Substitutions in a minibinder against a Planctomycetota tetratricopeptide repeat protein

Target, a tetratricopeptide repeat protein from Planctomycetota (possibly a single domain of it): MPGASEARMTDTSKEHYLRGLALFGEQKHVEAIEEYRKALELEPDDADVLLALATAQMNAGLLDDAVTSGKRVVELDGDDPFGHTSLSMIYMRKGMIEEAEKEQATARMLSWKRELAQNPDAPPPSGAIDVVQ

Starting binder: MRRLRERFREIIRKLIVAIAKGEKPNREIAREAFYIYSRLSDDMDASGLRALVIFALNVIRRFSDQLDPEAFDEIESELEELLEEVEEEEE

All structures and changes in binding described here were predicted computationally, and none was confirmed by measurement.

1. Arg13Thr + Ile16Val + Asp42Glu had diminished predicted affinity versus the starting binder, which remained the reference. In binder helix 1, Arg13 had rested against target Gly25 and Gln27, and Ile16 against target Leu21 and Phe24. Thr13 kept only Gly25 and Val16 only Leu21, while Glu42 in helix 2 just grazed target Gln27. The binder shifted, and its Val17 and Ala20 changed partners. Shortening Ile16 may have cost useful hydrophobic contact, but the effects of the substitutions could not be separated.

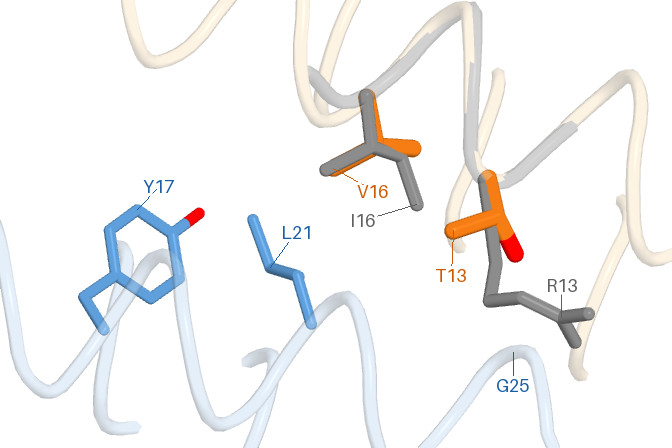
Arg13Thr + Ile16Val near target Tyr17, Leu21 and Gly25, with the old binder laid onto the new pose, old side chains in gray, new ones in orange and target residues in blue. The close-ups each come from a single predicted structure, whose polar contacts are dashed; the text goes by what most predictions agree on, which may be fewer bonds.

2. With Arg39Leu, the complex was predicted to form less readily, and the substitution was dropped. Arg39, in binder helix 2, had lain against target Thr85, which leucine hardly reached. A shorter, branched side chain seemed a poor replacement for a long, flexible one here, although the lost charge could also have mattered.

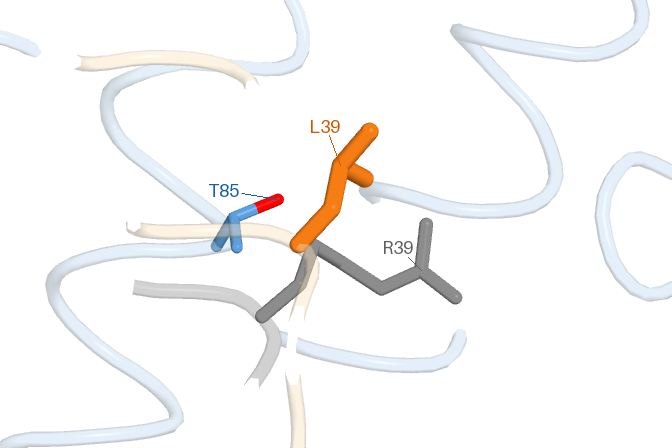
Arg39Leu beside target Thr85.

3. The modelled grip of the Pro25Val variant neither tightened nor loosened, so the reference stood. Pro25, in the binder loop between helices 1 and 2, had contacted target Leu18. Valine kept that contact and added target Lys14. Either small nonpolar residue apparently suited this spot, and the extra contact brought no evident benefit.

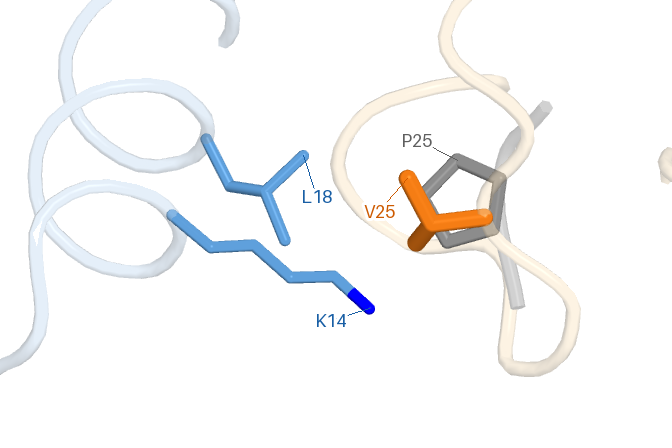
Pro25Val beside target Lys14 and Leu18.

4. The sequence containing Arg13Leu + Ala30Leu + Phe34Asn was predicted to bind far more loosely and was discarded. It could not be placed reliably on the target, so only the old contacts were informative. Phe34, in binder helix 2, had sat among target Leu21, Phe24, Leu51, Ala52 and Thr55, a largely hydrophobic patch that a small polar asparagine would fill poorly. That was a plausible cause, but leucine might also have crowded target Tyr17 and Leu21 at binder position 30, or Gly25 at binder position 13.

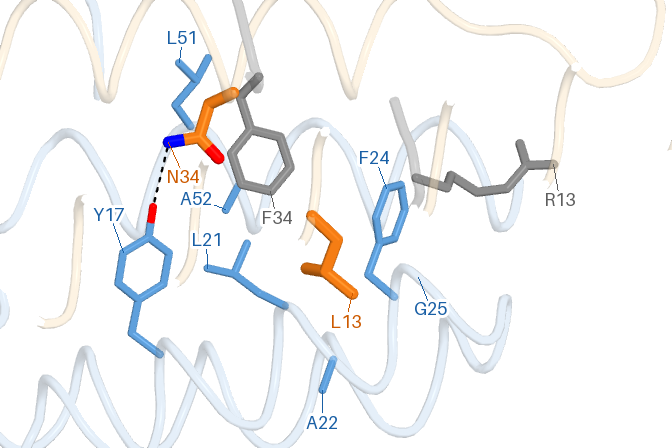
Phe34Asn and Arg13Leu with target Tyr17, Leu21, Ala22, Phe24, Gly25, Leu51 and Ala52.

5. In the Leu40Val variant, the predicted interaction was preserved, and the reference was unchanged. Leu40, in binder helix 2, had only brushed target Met89, and valine made no lasting contact. Binder Pro25 also came away from target Leu18. Neither contact appeared to contribute much.

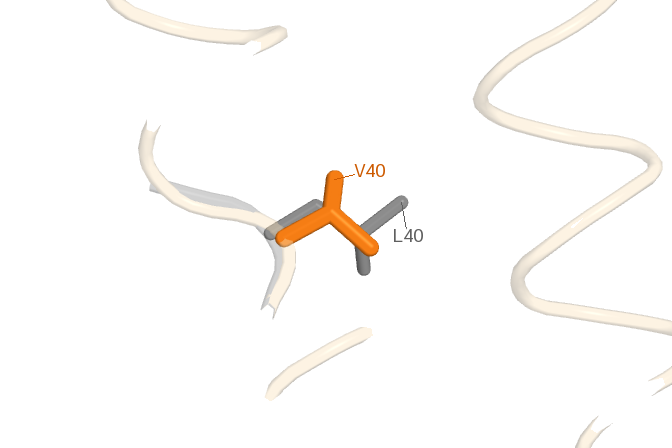
Leu40Val, with the old binder laid onto the new pose and no target residue close enough to be drawn.

6. For Glu32Leu + Tyr37Phe + Arg39Asp, computed affinity fell below that of the reference, and the set was not kept. All three lay in binder helix 2. Leu32 pressed on target Phe82, which Glu32 had only skimmed, and Phe37 kept the tyrosine's contact with target Phe24. Asp39 lost target Thr85 and barely reached Met89. The pose shifted, bringing binder Arg31 against target Leu51. Shortening residue 39 and removing its positive charge fitted the result of variant 2, but was not isolated here.

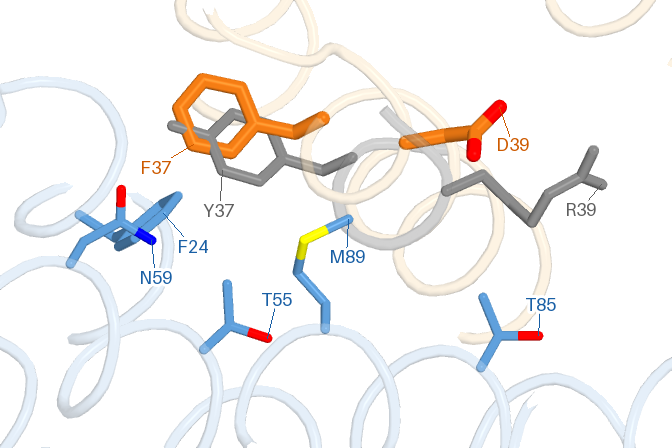
Tyr37Phe and Arg39Asp with target Phe24, Thr55, Asn59, Thr85 and Met89.

7. After Ile19Leu, the complex was expected to form about as readily as before, and the substitution was not adopted. This helix 1 residue traded a glancing contact with target Leu21 for one with Leu18. As the binder shifted, its Pro25, Arg31 and Ser38 gained contacts with target Leu21, Leu51 and Met89, respectively. Binder Arg27 lost target Tyr17 and its salt bridge to Asp46, and binder Arg39 left target Thr85. The gains and losses may have roughly cancelled.

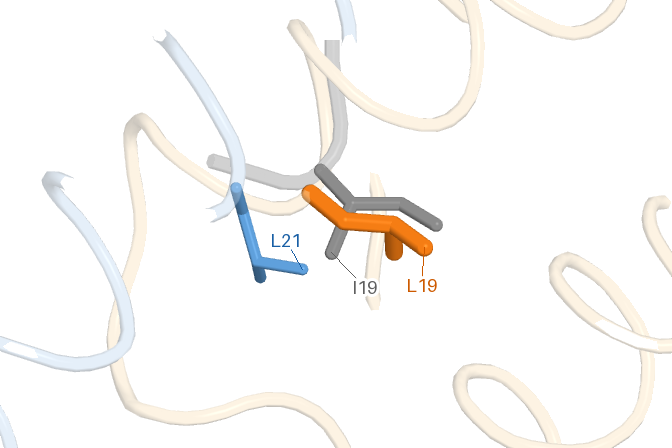
Ile19Leu beside target Leu21.

8. The predicted grip of the Arg31Ser variant loosened greatly, and the reference was retained. Arg31, in binder helix 2, had formed salt bridges with target Asp48 and Asp80 while lying against Phe82. With serine, no dependable binding arrangement emerged. Serine has neither the reach nor the charge for those contacts, and this single substitution marked position 31 as a likely anchor.

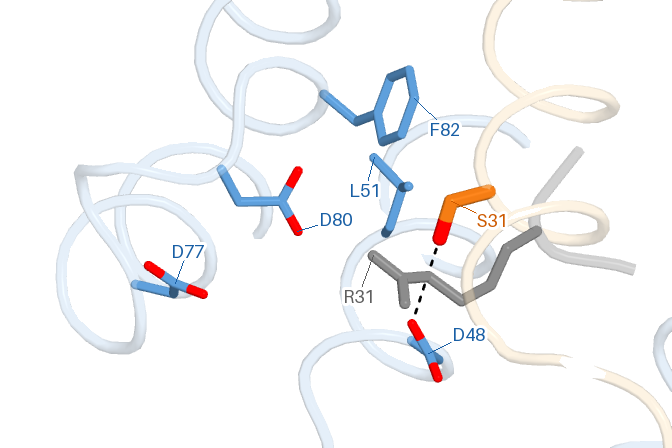
Arg31Ser with target Asp48, Leu51, Asp77, Asp80 and Phe82.

9. The sequence containing Arg13Gly was predicted to bind far more tightly and became the reference. Glycine gave up the arginine's contact with target Gln27 and only grazed Gly25. The binder settled into a new position, with its Arg9 against target Gln27, Ile16 against Gly25 and Val17 against Ala22. In helix 2, Arg27 lost target Tyr17 and the Asp46 salt bridge, and Arg31 lost its bridge to target Asp48. Glycine usually destabilizes a helix, but removing the side chain probably let helix 1 seat better around target Gly25. The threonine and leucine tried earlier, both alongside other substitutions, would have left bulk there.

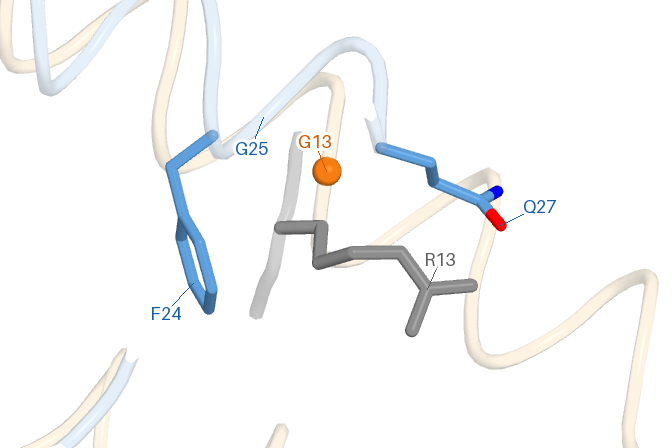
Arg13Gly near target Phe24, Gly25 and Gln27.

10. In the Glu32Tyr variant, the modelled interaction was weakened relative to the new reference, so Glu32 stayed. Tyrosine made fuller contact with target Phe82, and binder Arg31 regained its salt bridge to target Asp48. However, binder Val17 lost target Ala22, and binder Phe34 lost target Leu51. The larger ring may have disturbed better packing elsewhere. As in variant 6, a more hydrophobic residue against Phe82 came with no overall gain.

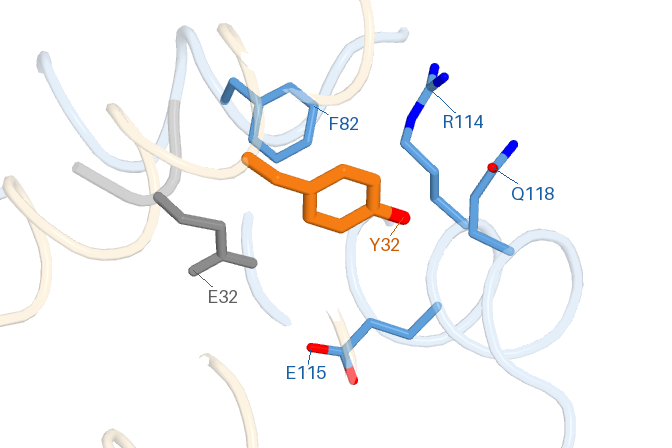
Glu32Tyr with target Phe82, Arg114, Glu115 and Gln118.

11. Arg31Leu sharply diminished predicted affinity versus the reference and was rejected. Leucine kept the arginine's contact with target Phe82 and added Leu51, but could not form the salt bridge to Asp80. Hydrophobic contact alone apparently could not replace the charge pair.

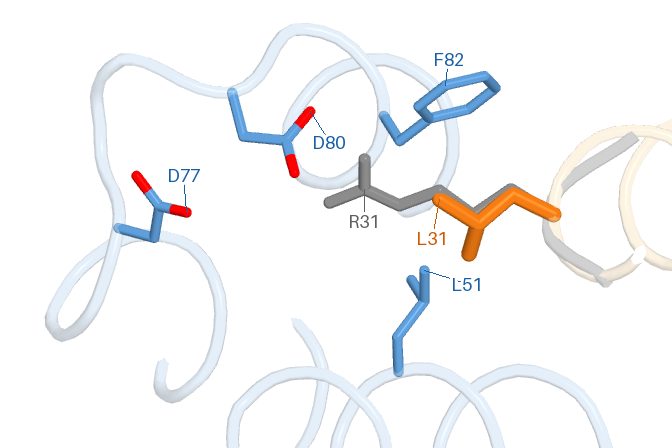
Arg31Leu with target Leu51, Asp77, Asp80 and Phe82.

12. With Arg31Asn, the complex was predicted to form less readily, and Arg31 again stayed. Like leucine, asparagine contacted target Leu51 and Phe82 and lacked the bridge to Asp80. This time binder Arg27 paired with that aspartate instead. The partial compensation, or asparagine's polarity beside an acidic site, may explain why the loss was smaller than with leucine.

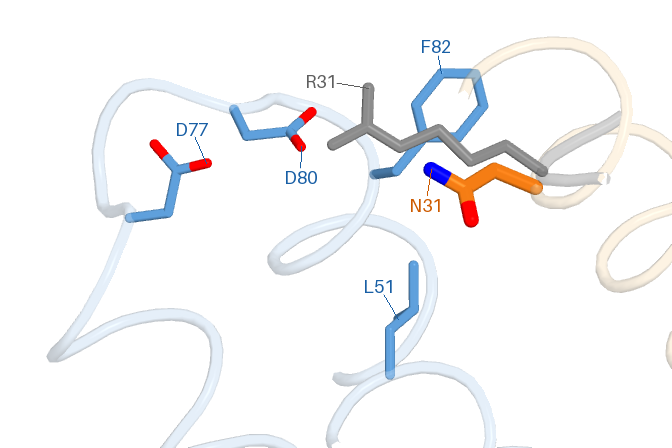
Arg31Asn with target Leu51, Asp77, Asp80 and Phe82.

13. The computed grip of the Glu10Ile + Arg31Leu + Tyr37Met variant loosened greatly, and none of these substitutions was carried forward. Its position on the target was too uncertain to assign contacts. In the reference, binder Glu10 in helix 1 had only brushed target Gln27, whereas Tyr37 had lain against target Phe24, His29 and Asn59 and hydrogen-bonded to His29. Methionine removed both ring and hydroxyl. Since Arg31Leu alone had already caused a large loss, the cost of the other two remained unknown.

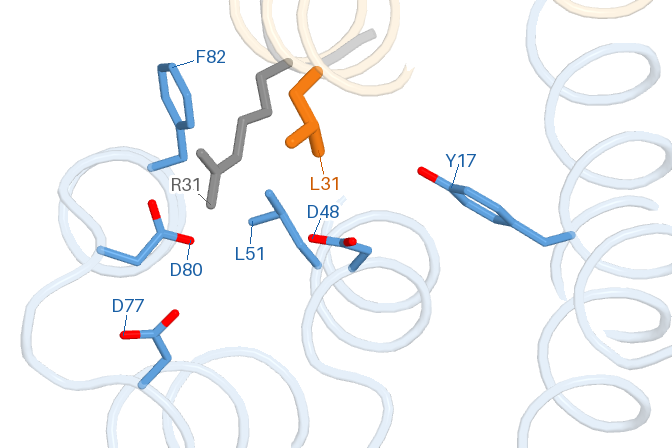
Arg31Leu with target Tyr17, Asp48, Leu51, Asp77, Asp80 and Phe82.

14. The sequence containing Pro25Gln + Arg27Glu + Tyr37Phe was predicted to bind far more loosely and was set aside. Gln25 rested on target Leu18, which proline had only skimmed in this reference. Glu27 replaced a salt bridge to target Asp48 with a close approach of like charges. Phe37 kept target Phe24 but lost Asn59 and His29, including the hydrogen bond. Elsewhere, binder Ser38 lost its hydrogen bond to target Asn59, and binder Val17 left target Ala22. Binder Arg31 gained a bridge to target Asp48, and binder Leu40 a backbone hydrogen bond to target Arg93. Charge repulsion and the lost polar contacts were both plausible causes.

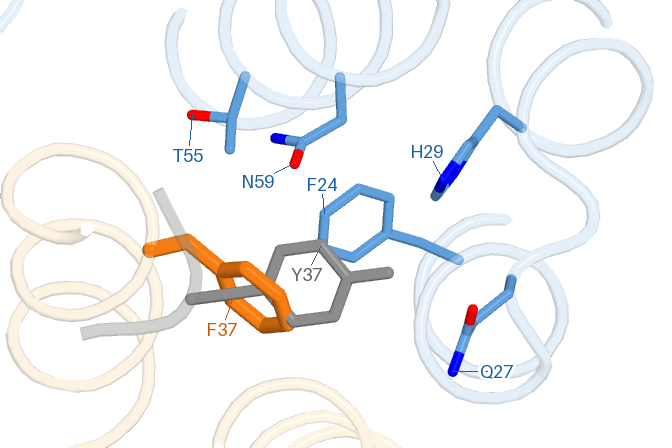
Tyr37Phe with target Phe24, Gln27, His29, Thr55 and Asn59.

15. In the Arg31Lys + Arg39Lys + Asp43Val variant, the predicted interaction was strengthened, and this became the reference. Lys31 kept the salt bridge to target Asp80 and the contact with Phe82 while adding Leu51, combining arginine's charge with the packing seen for leucine and asparagine. Lys39 lay against target Met89, whereas Arg39 had had no lasting partner in the previous reference. Position 43, in the loop after helix 2, stayed clear of the target, but neighboring binder Asp42 gained a salt bridge to target Arg93. Any of the three substitutions could have contributed.

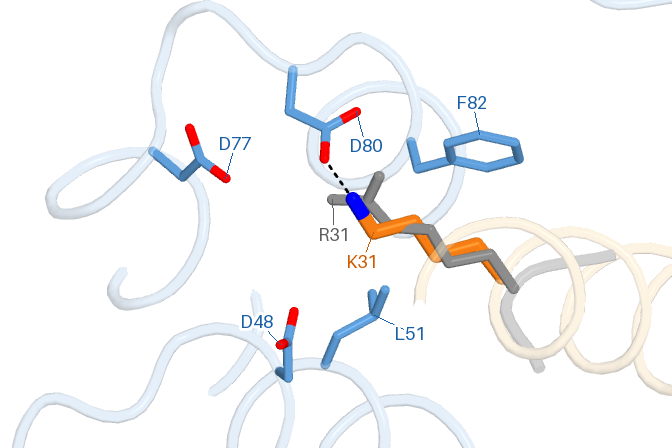
Arg31Lys with target Asp48, Leu51, Asp77, Asp80 and Phe82.

16. For Ala20Leu + Glu23Asp + Asp45Asn, predicted affinity fell far below that of the reference, which was kept. Leu20, in binder helix 1, contacted target Leu21 as alanine had. However, binder Ile16 lost target Leu21, Val17 lost target Gly25, and Phe34 lost target Leu51. In the binder's loops, Asp23 gave up a faint contact with target Lys14, and position 45 had no steady partner before or after. The pattern suggested that leucine propped helix 1 away from the target, although it was not tested alone.

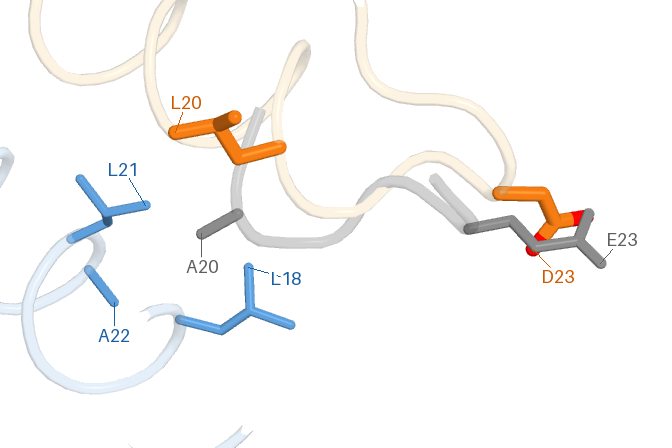
Ala20Leu and Glu23Asp with target Leu18, Leu21 and Ala22.

17. With Glu91Ser, the complex was expected to form about as readily, and the substitution was not taken up. Neither residue at the binder's C-terminus made lasting contact with the target, consistent with the lack of effect.

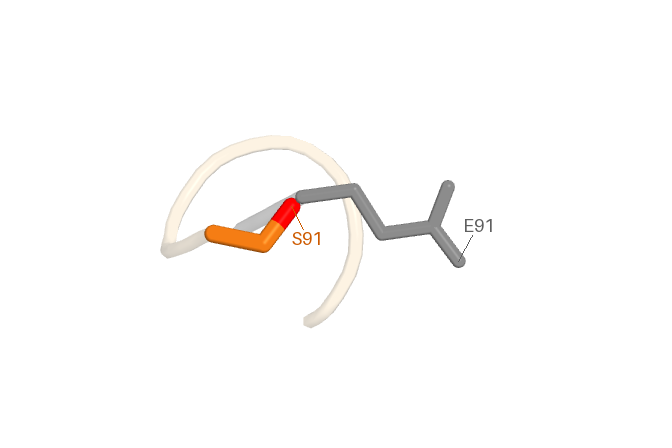
Glu91Ser, with no target residue close enough to be drawn.

The best design was variant 15, which carried Arg13Gly + Arg31Lys + Arg39Lys + Asp43Val. It was predicted to bind far better than the starting binder, with a confidently modelled interface.

Final binder: MRRLRERFREIIGKLIVAIAKGEKPNREIAKEAFYIYSKLSDVMDASGLRALVIFALNVIRRFSDQLDPEAFDEIESELEELLEEVEEEEE

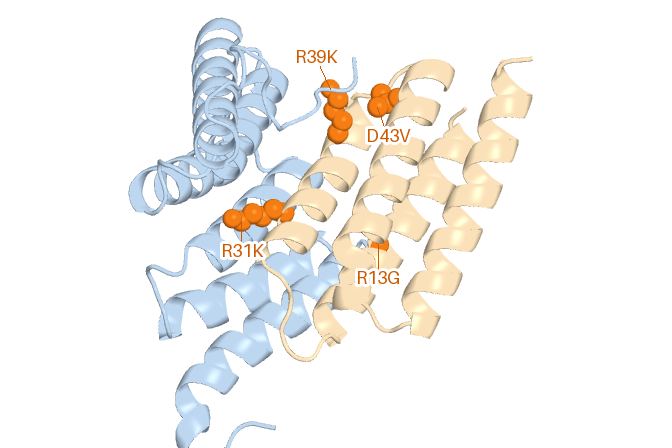
The whole final complex, with the target in pale blue, the binder in pale orange and the side chains that differ from the start as orange spheres.

Against this target, the predictions favored a close-fitting helix 1, with glycine at binder position 13 and Ile16, Val17 and Ala20 over target Leu21, Ala22, Phe24 and Gly25. In helix 2, they most clearly favored a long, positive side chain at position 31, able to reach target Asp80 while lying against Phe82.

Other preferences rested on the modelled contacts and on combined substitutions. Binder Phe34 supplied a large hydrophobic group for target Leu21, Leu51, Ala52 and Thr55, and binder Arg27 a positive charge for target Asp48 and Asp77. Binder Tyr37 and Ser38 offered hydrogen bonds to target His29 and Asn59, respectively. Binder Tyr35 covered target Thr85 and Met89, the long, basic Lys39 also met Met89, and binder Asp42 paired with target Arg93.

The predictions argued against neutral residues at binder position 31, tyrosine at 32 and leucine at 39. Less directly, they disfavored bulk at 13 or 20, an acid at 27, a small polar residue at 34 and loss of the tyrosine at 37. The single substitutions tried at 19, 25, 40 and 91 made little predicted difference, and added hydrophobic contact did not pay when it displaced the salt bridge to target Asp80 or the packing of binder Val17 and Phe34.